# Designing an antibody against an Anopheles galectin

An arginine on a strand of this Anopheles galectin sits amid lysines and another arginine, forming a positively charged patch. Nearby lie acidic residues and hydrophobic side chains from both ends of the target.

Target sequence: MALMLPIFNPEMPCLGAILGGLQPGKKIIVQGTLTADRFNINLQYGPEVDPRDDTALHLSIRPGDRRIVRNTYVDQCWQDEERSGGCPISTGEPFTLEIRVKDTHYSIRFNDEKYCTFSHRMPFEMVNFIHLGAGASIDSVLETF

Starting antibody Fv: VH: QVQLQESGPGLVKPSETLSLTCTVSGFSISWYDWHWVRQAPGKGLEWLGVIQDDGYTYYNTPFTSRLTISVDTSKNQFSLKLSSVTAADTAVYYCARLDVASLDHWGQGTLVTVSS VL: EIVLTQSPDFQSVTPKEKVTITCRASQSIILYLHWYQQKPDQSPKLLIKHTSILESGIPSRFSGSGSGTDFTLTINSLEAEDAATYYCQQYSSLSWTFGQGTKLEIK

In silico complex, binder last:
């Protein structure tokens, strides 16, 4: 069941609708606290998670492994992983995640520091849902410029 | 502690370019997005535009042909240029910081008068 | 462009009264609205984020509510220092806009 952004203090896991898709200059901002060693965020073409709809950006935050995995999911297949950069956030501490949409890539930031870029593999205009899996307590999910 | 200070000429002649600089202290300018907002005397607030951390800019529609916002990371400054000014551009100009979708810190503002 | 229309434009108010200011949007902005306070000869100050969340350091007599197109700023027991102009601001669209302002003066 999809919530309309902005979302505050949702029950987890959580599905948010991104009305009108993404465009350059748009930001998705997630504030919360990790509660487990794995927390996944997906920017999707549709609301389904089993089987999961095509996913333009998958972030798998894994503080115990000291990494954040970035990927796409297309036709029920995971594509090439990007794993560099470590994990800048820790279980139990508040975090702010920003996913900034640029014309050629997503710019991903944690706690006001640039973490990585992820080149567009799929059209960002068709992204209409954000899914936040179990593993975090979420204070807010915002969409803004 | 974040502090923002506008600077530039207080008087600009019609048809010339208004040019202002905002000096940022307390944080690196590359960590945030930076906005310009103006207020004509006795009037309300008008958003002008933003420059994001990577130089991407977005301008309010009436200003797209006249407005340029730029950043100088070596000086921790960002700037506004507004070309072809008229008396209607007389206003107090504010720079401001965006933090998590809100303008949480503002400069003191500087009055720019457009007069021959 | 999303137009924000505030009511009233001006209000003379008495300390300790409850004061209500409204902001109406020309189309739905969901909850994407902030409130700012501007005292004479000062820069604007953020009061309320995301319709209803008080900015750190803002007195609890201030509150915000609403959704969609209709929003309200409430001051529950007005103090003399609250004499100021109040602006709503939407951040739903690519071009941000402010309401025209509501000026509160002490009787």

All structures and effects described here come from a predictive model, and real binding may differ. Numbering is sequential along each chain rather than by an antibody scheme.

At the start, heavy-chain D33, D53 and D54 face the basic patch of target K27, R100, K102 and R109, while the light chain covers the target's terminal segments. Each variant is compared with its parent, the best design so far.

## Variant 1

Does heavy-chain W31F/D33L/D53P gain or lose affinity for the target?

Prediction: It loses a great deal. In the parent, D33 in CDR-H1 forms salt bridges with target K27 and R100, and D53 in CDR-H2 with target R100 and R109. Heavy-chain W31 hydrogen-bonds to R109 through its backbone. The variant cannot be placed reliably, but removing the acids is a plausible cause.

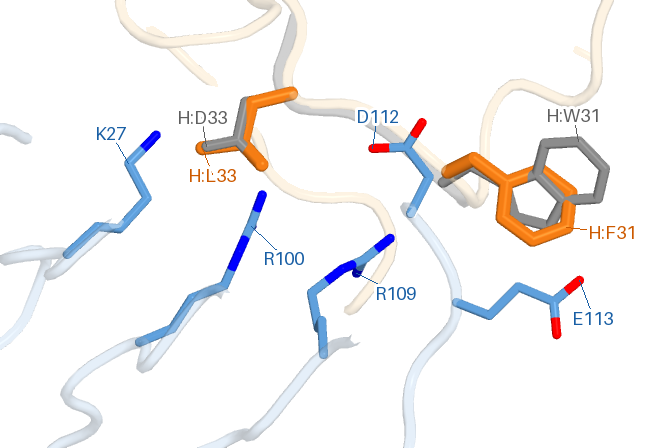
Heavy-chain W31F/D33L is overlaid on the parent's pose, with old side chains gray, new ones orange, and target residues including K27, R100 and R109 blue. Only one of the repeated predictions is pictured each time, with dashes for its possible hydrogen bonds; the description keeps to bonds found in a majority of the models.

## Variant 2

Would heavy-chain D33G/L98R with light-chain I30Y bind any differently from the parent?

Prediction: Yes, far more weakly, and its binding geometry is uncertain. Glycine cannot make the salt bridges of D33, and arginine brings positive charge where L98 grazes target K27. Tyrosine also replaces the isoleucine resting on target M4, L5 and P6. Any of these could contribute.

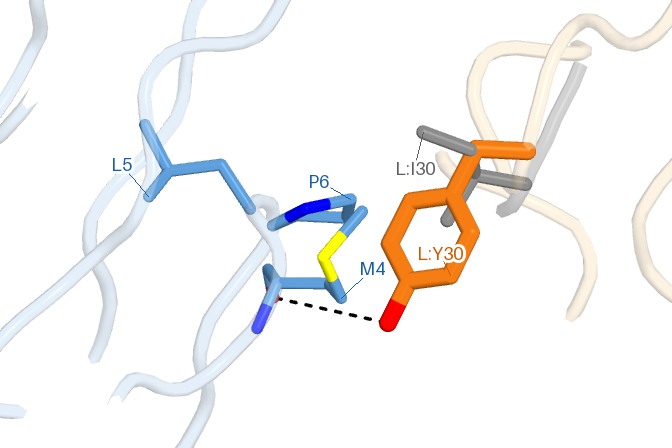
Light-chain I30Y is shown with target M4, L5 and P6.

## Variant 3

Is heavy-chain S30D/D54Y with light-chain L31F beneficial for engaging the target?

Prediction: No, it is detrimental. Heavy-chain Y54 trades a salt bridge with target K102 for glancing contacts, and the new D30 only brushes target R109 and K114, apparently too little to compensate. Light-chain F31 keeps target P6 but loses F8.

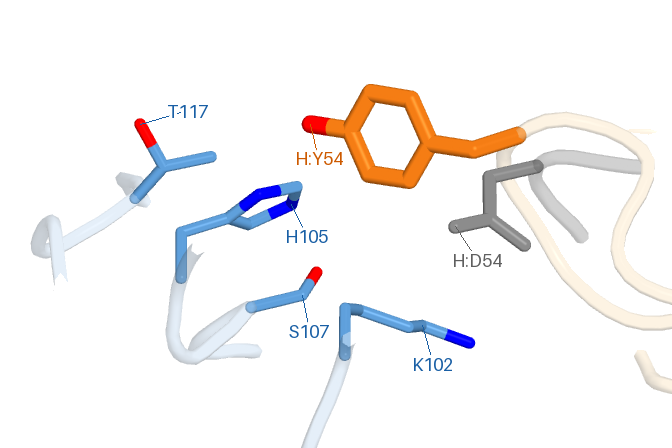
Heavy-chain D54Y is shown with target K102, H105, S107 and T117.

## Variant 4

Does affinity rise or fall with heavy-chain D33S/D54Y?

Prediction: It falls sharply. The parent's aspartates pair with target K27, R100 and K102, and both replacements are neutral. No dependable structure emerges, but the result suggests that hydroxyl groups are poor substitutes for charge here.

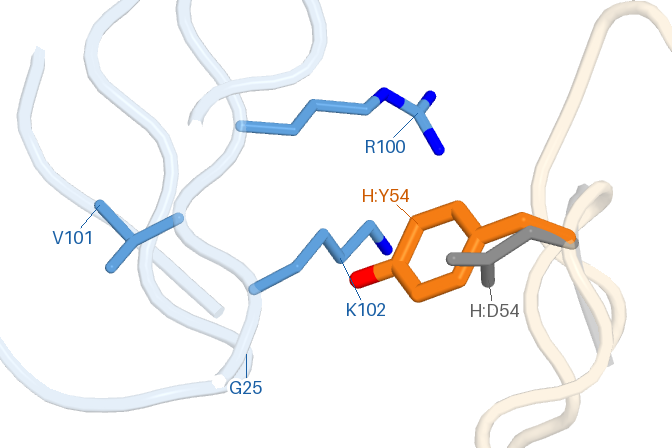
Heavy-chain D54Y is overlaid on the parent's pose beside target G25, R100, V101 and K102.

## Variant 5

Would heavy-chain Y32H/D54N with light-chain L94I alter binding?

Prediction: Yes, binding is much weaker. Heavy-chain N54 still lies against target K102 but forms no salt bridge, while H32, like the tyrosine, only grazes target D112. Light-chain I94 keeps target F145 but loses Q23, and light-chain Y32 shifts its hydrogen bond from the backbone of target E143 to that of L5. Asparagine nearly matches aspartate in shape, so lost charge is a likely factor, though it is not isolated.

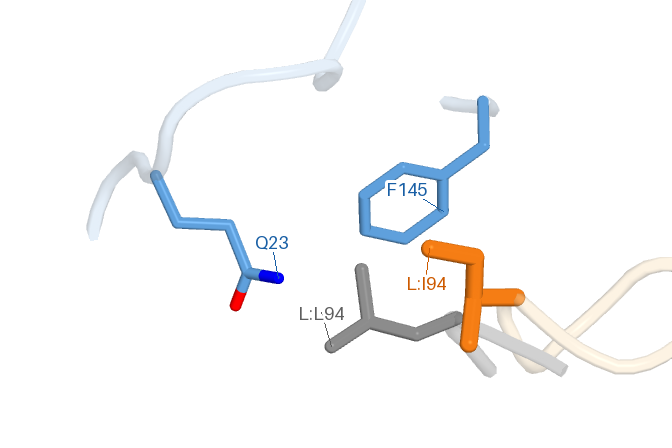
Light-chain L94I is shown with target Q23 and F145.

## Variant 6

Can heavy-chain Y32N with light-chain H50L be regarded as beneficial?

Prediction: No, it weakens engagement. Light-chain L50 keeps target F8 and adds L142, while heavy-chain N32 skims target R109 instead of D112. Heavy-chain Y56 loses target G25. These small shifts do not clearly explain the decline.

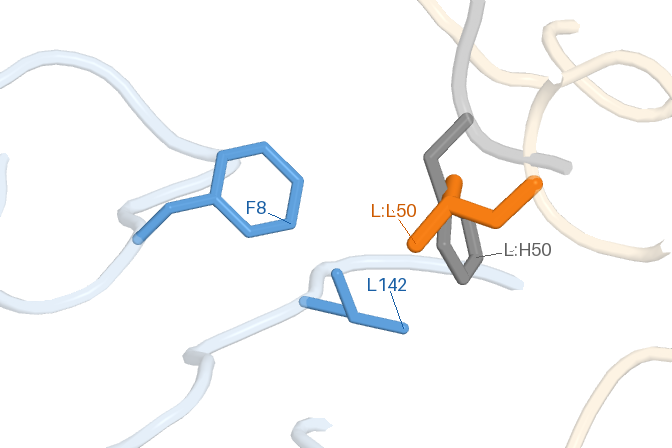
Light-chain H50L is shown with target F8 and L142.

## Variant 7

Does heavy-chain A101W with light-chain H50W/L94T gain or lose affinity?

Prediction: It loses heavily. In the parent, A101 in CDR-H3 sits against target T144, H50 against target F8, and L94 against target Q23 and F145. The tryptophans may be too bulky, but without a trustworthy pose this remains a guess.

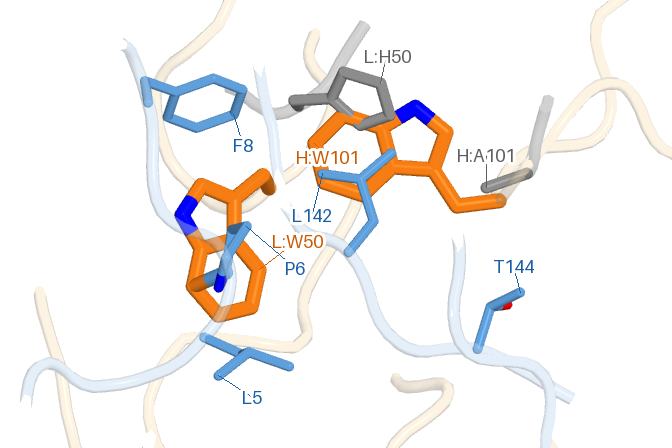
Light-chain H50W and heavy-chain A101W are shown with target F8, L142 and T144.

## Variant 8

Would heavy-chain W31R with light-chain L94R bind any differently from the parent?

Prediction: Yes, more strongly. Heavy-chain R31 keeps the backbone hydrogen bond to target R109 and adds a salt bridge to E113, beside the basic patch. In CDR-L3, R94 preserves packing on target F145 and hydrogen-bonds to Q23 and the backbone of P24. Arginine's long stem and polar tip may suit both sites. Both changes are carried forward.

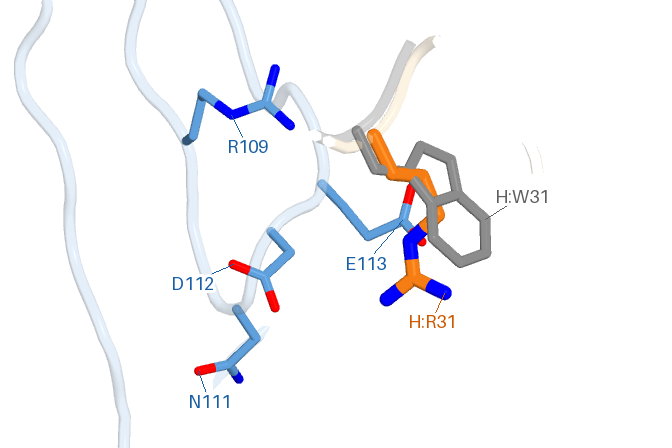
Heavy-chain W31R is shown with target R109, N111, D112 and E113.

## Variant 9

Does light-chain Y32N/R94F benefit engagement of the target?

Prediction: No, it is harmful. Y32 in CDR-L1 spans target L5, P6 and E143 and hydrogen-bonds to the E143 backbone, whereas the shorter asparagine reaches only P6. F94 retains target F145 but lacks arginine's hydrogen bonds. Lost reach and lost polar contacts may both matter.

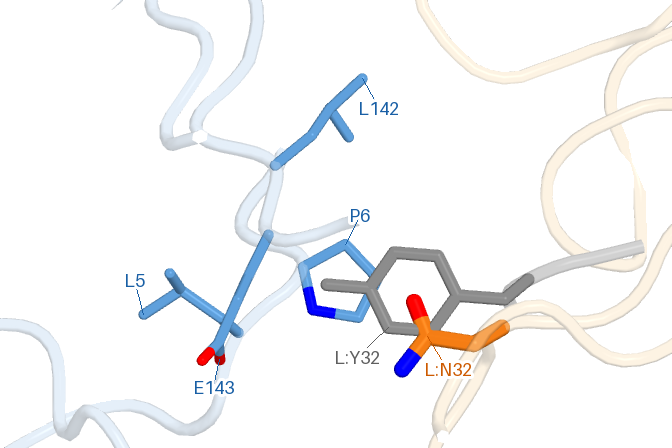
Light-chain Y32N is shown with target L5, P6, L142 and E143.

## Variant 10

Does affinity rise or fall with heavy-chain Y56L/V100M?

Prediction: Neither; it is about the same. L56 largely gives up tyrosine's contact with target P24 and G25, while M100 keeps target I29 and Q31 and extends to T96. The effects may cancel, or both may be small. The parent stays.

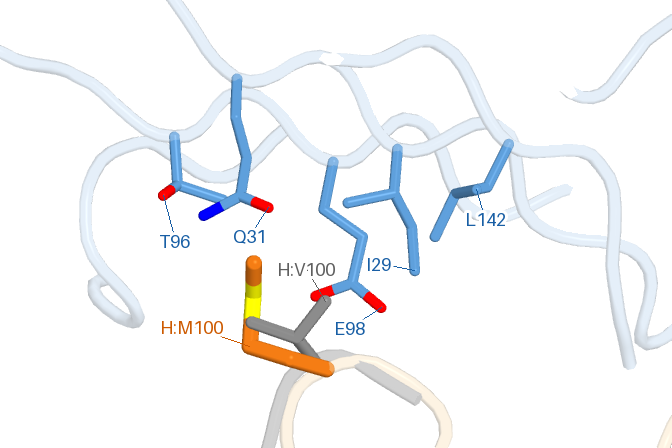
Heavy-chain V100M is shown with target I29, Q31 and T96.

## Variant 11

Would heavy-chain R31W/D33H/D53R alter binding?

Prediction: Yes, it becomes far weaker, with no well-defined pose. The reversion to tryptophan removes the partner of target E113, and histidine replaces the acid serving target K27 and R100. Arginine at heavy-chain 53 would face target R100 and R109, which probably repel it.

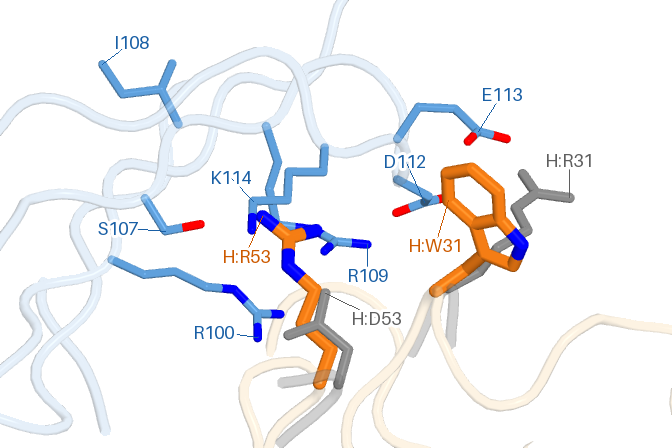
Heavy-chain R31W/D53R is overlaid on the parent's pose beside target R100, R109, E113 and K114.

## Variant 12

Can heavy-chain L98E with light-chain S92Y be regarded as beneficial?

Prediction: Yes, it improves engagement. L98 in CDR-H3 scarcely reaches target K27, whereas glutamate forms a salt bridge with it. Light-chain 92 only brushes target F145 before and after, so the new charge pair is the likelier cause, though untested alone. Heavy-chain Y32 also gains a hydrogen bond to target D112. Both changes join the parent.

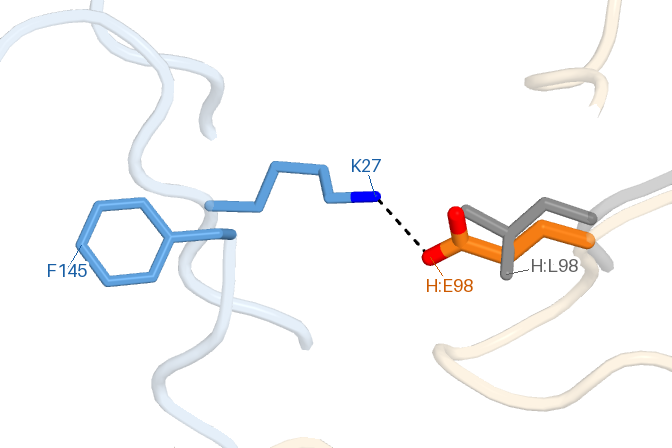
Heavy-chain L98E is shown with target K27 and F145.

## Variant 13

Does heavy-chain Y32H/Q52D/S102T gain or lose affinity?

Prediction: It gains affinity. D52 in CDR-H2 turns a hydrogen bond with target K102 into a salt bridge, a plausible source of the gain. H32 keeps tyrosine's contacts with target D112, and T102 makes no lasting contact. Y32H also appears in variant 5, which suggests that it was not the main problem there. All three changes are kept.

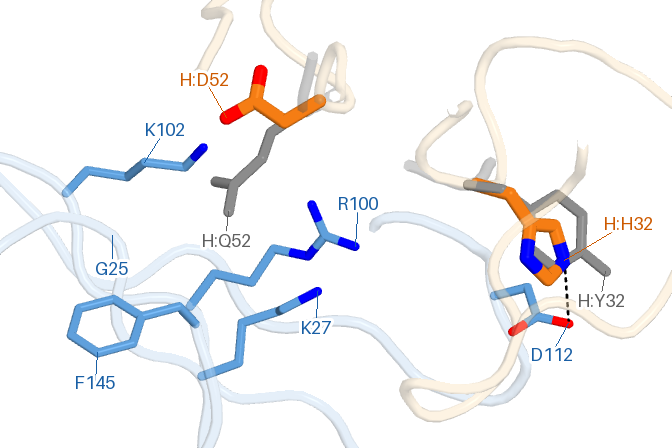
Heavy-chain Y32H/Q52D is shown with target K27, R100, K102 and D112.

## Variant 14

Would heavy-chain D53E with light-chain R94G bind any differently from the parent?

Prediction: Yes, more weakly. D53 now pairs with target R100, K102 and R109, but glutamate retains only R109, suggesting that its extra length misplaces the charge. Glycine also gives up most of arginine's contact with target F145, so the blame may be shared.

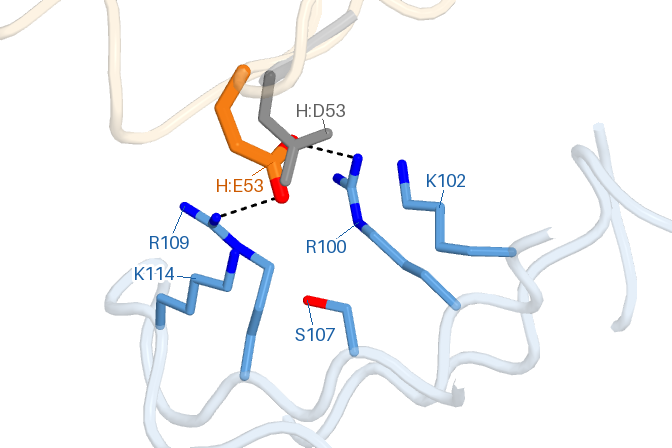
Heavy-chain D53E is shown with target R100, K102, R109 and K114.

## Variant 15

Is heavy-chain D33E/V100T beneficial for engaging the target?

Prediction: No, it is detrimental. E33 keeps the salt bridge to target K27 but loses R100, so the longer acid again seems to fit less well. T100, more polar than valine, has only marginal contact with target I29 and Q31, which may add to the loss.

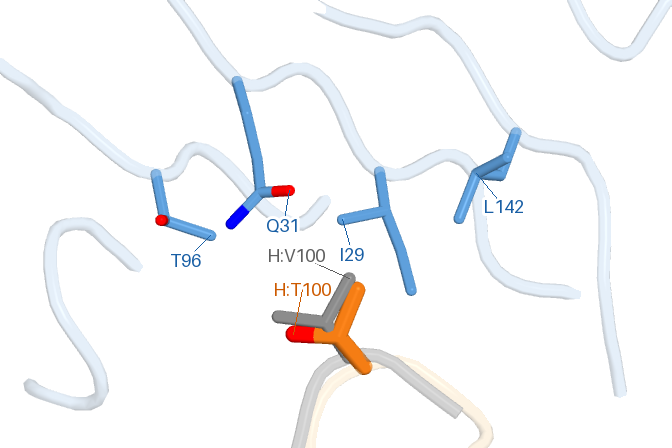
Heavy-chain V100T is shown with target I29, Q31, T96 and L142.

## The resulting design

Variant 13 is the best overall, predicted to bind far better than the start. It carries heavy-chain W31R/Y32H/Q52D/L98E/S102T and light-chain S92Y/L94R.

Final sequence: VH: QVQLQESGPGLVKPSETLSLTCTVSGFSISRHDWHWVRQAPGKGLEWLGVIDDDGYTYYNTPFTSRLTISVDTSKNQFSLKLSSVTAADTAVYYCAREDVATLDHWGQGTLVTVSS VL: EIVLTQSPDFQSVTPKEKVTITCRASQSIILYLHWYQQKPDQSPKLLIKHTSILESGIPSRFSGSGSGTDFTLTINSLEAEDAATYYCQQYYSRSWTFGQGTKLEIK

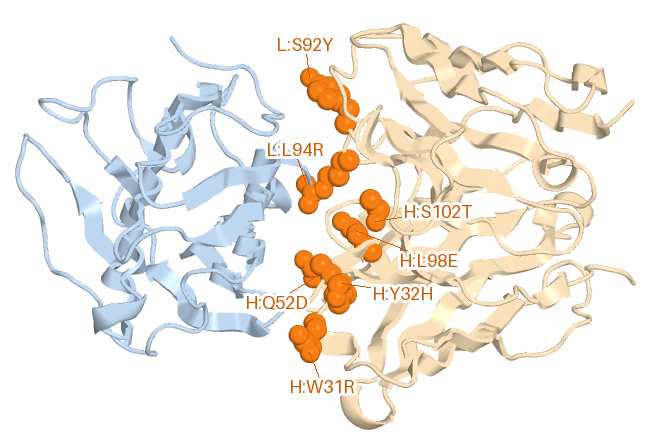
The final complex shows the target in pale blue and the binder in pale orange, with side chains that differ from the start as orange spheres.

## What this target wants

The predictions favor heavy-chain acids matched to the target's basic patch: D33 for K27 and R100, E98 for K27, D52 and D54 for K102, and D53 for R100, K102 and R109. At the acidic edge, they favor heavy-chain R31 against target E113 and accept histidine or tyrosine at heavy-chain 32 beside target D112.

Around these charges, the favored designs keep a hydrophobic residue at heavy-chain 100 for target I29 and Q31, and a small one at heavy-chain 101 for target T144. Light-chain Y32 spans target P6 and E143, light-chain R94 rests on target F145, and light-chain I30, L31, H50 and I53 cover target M4, P6 and F8.

Because the changes come in groups, each preference is an inference. The predictions disfavor variants that add bulky rings against the target's terminal segments, shorten light-chain 32 or 94, or lengthen heavy-chain D33 or D53 to glutamate. Most consistently, they disfavor removing negative charge from heavy-chain 33, 53 or 54.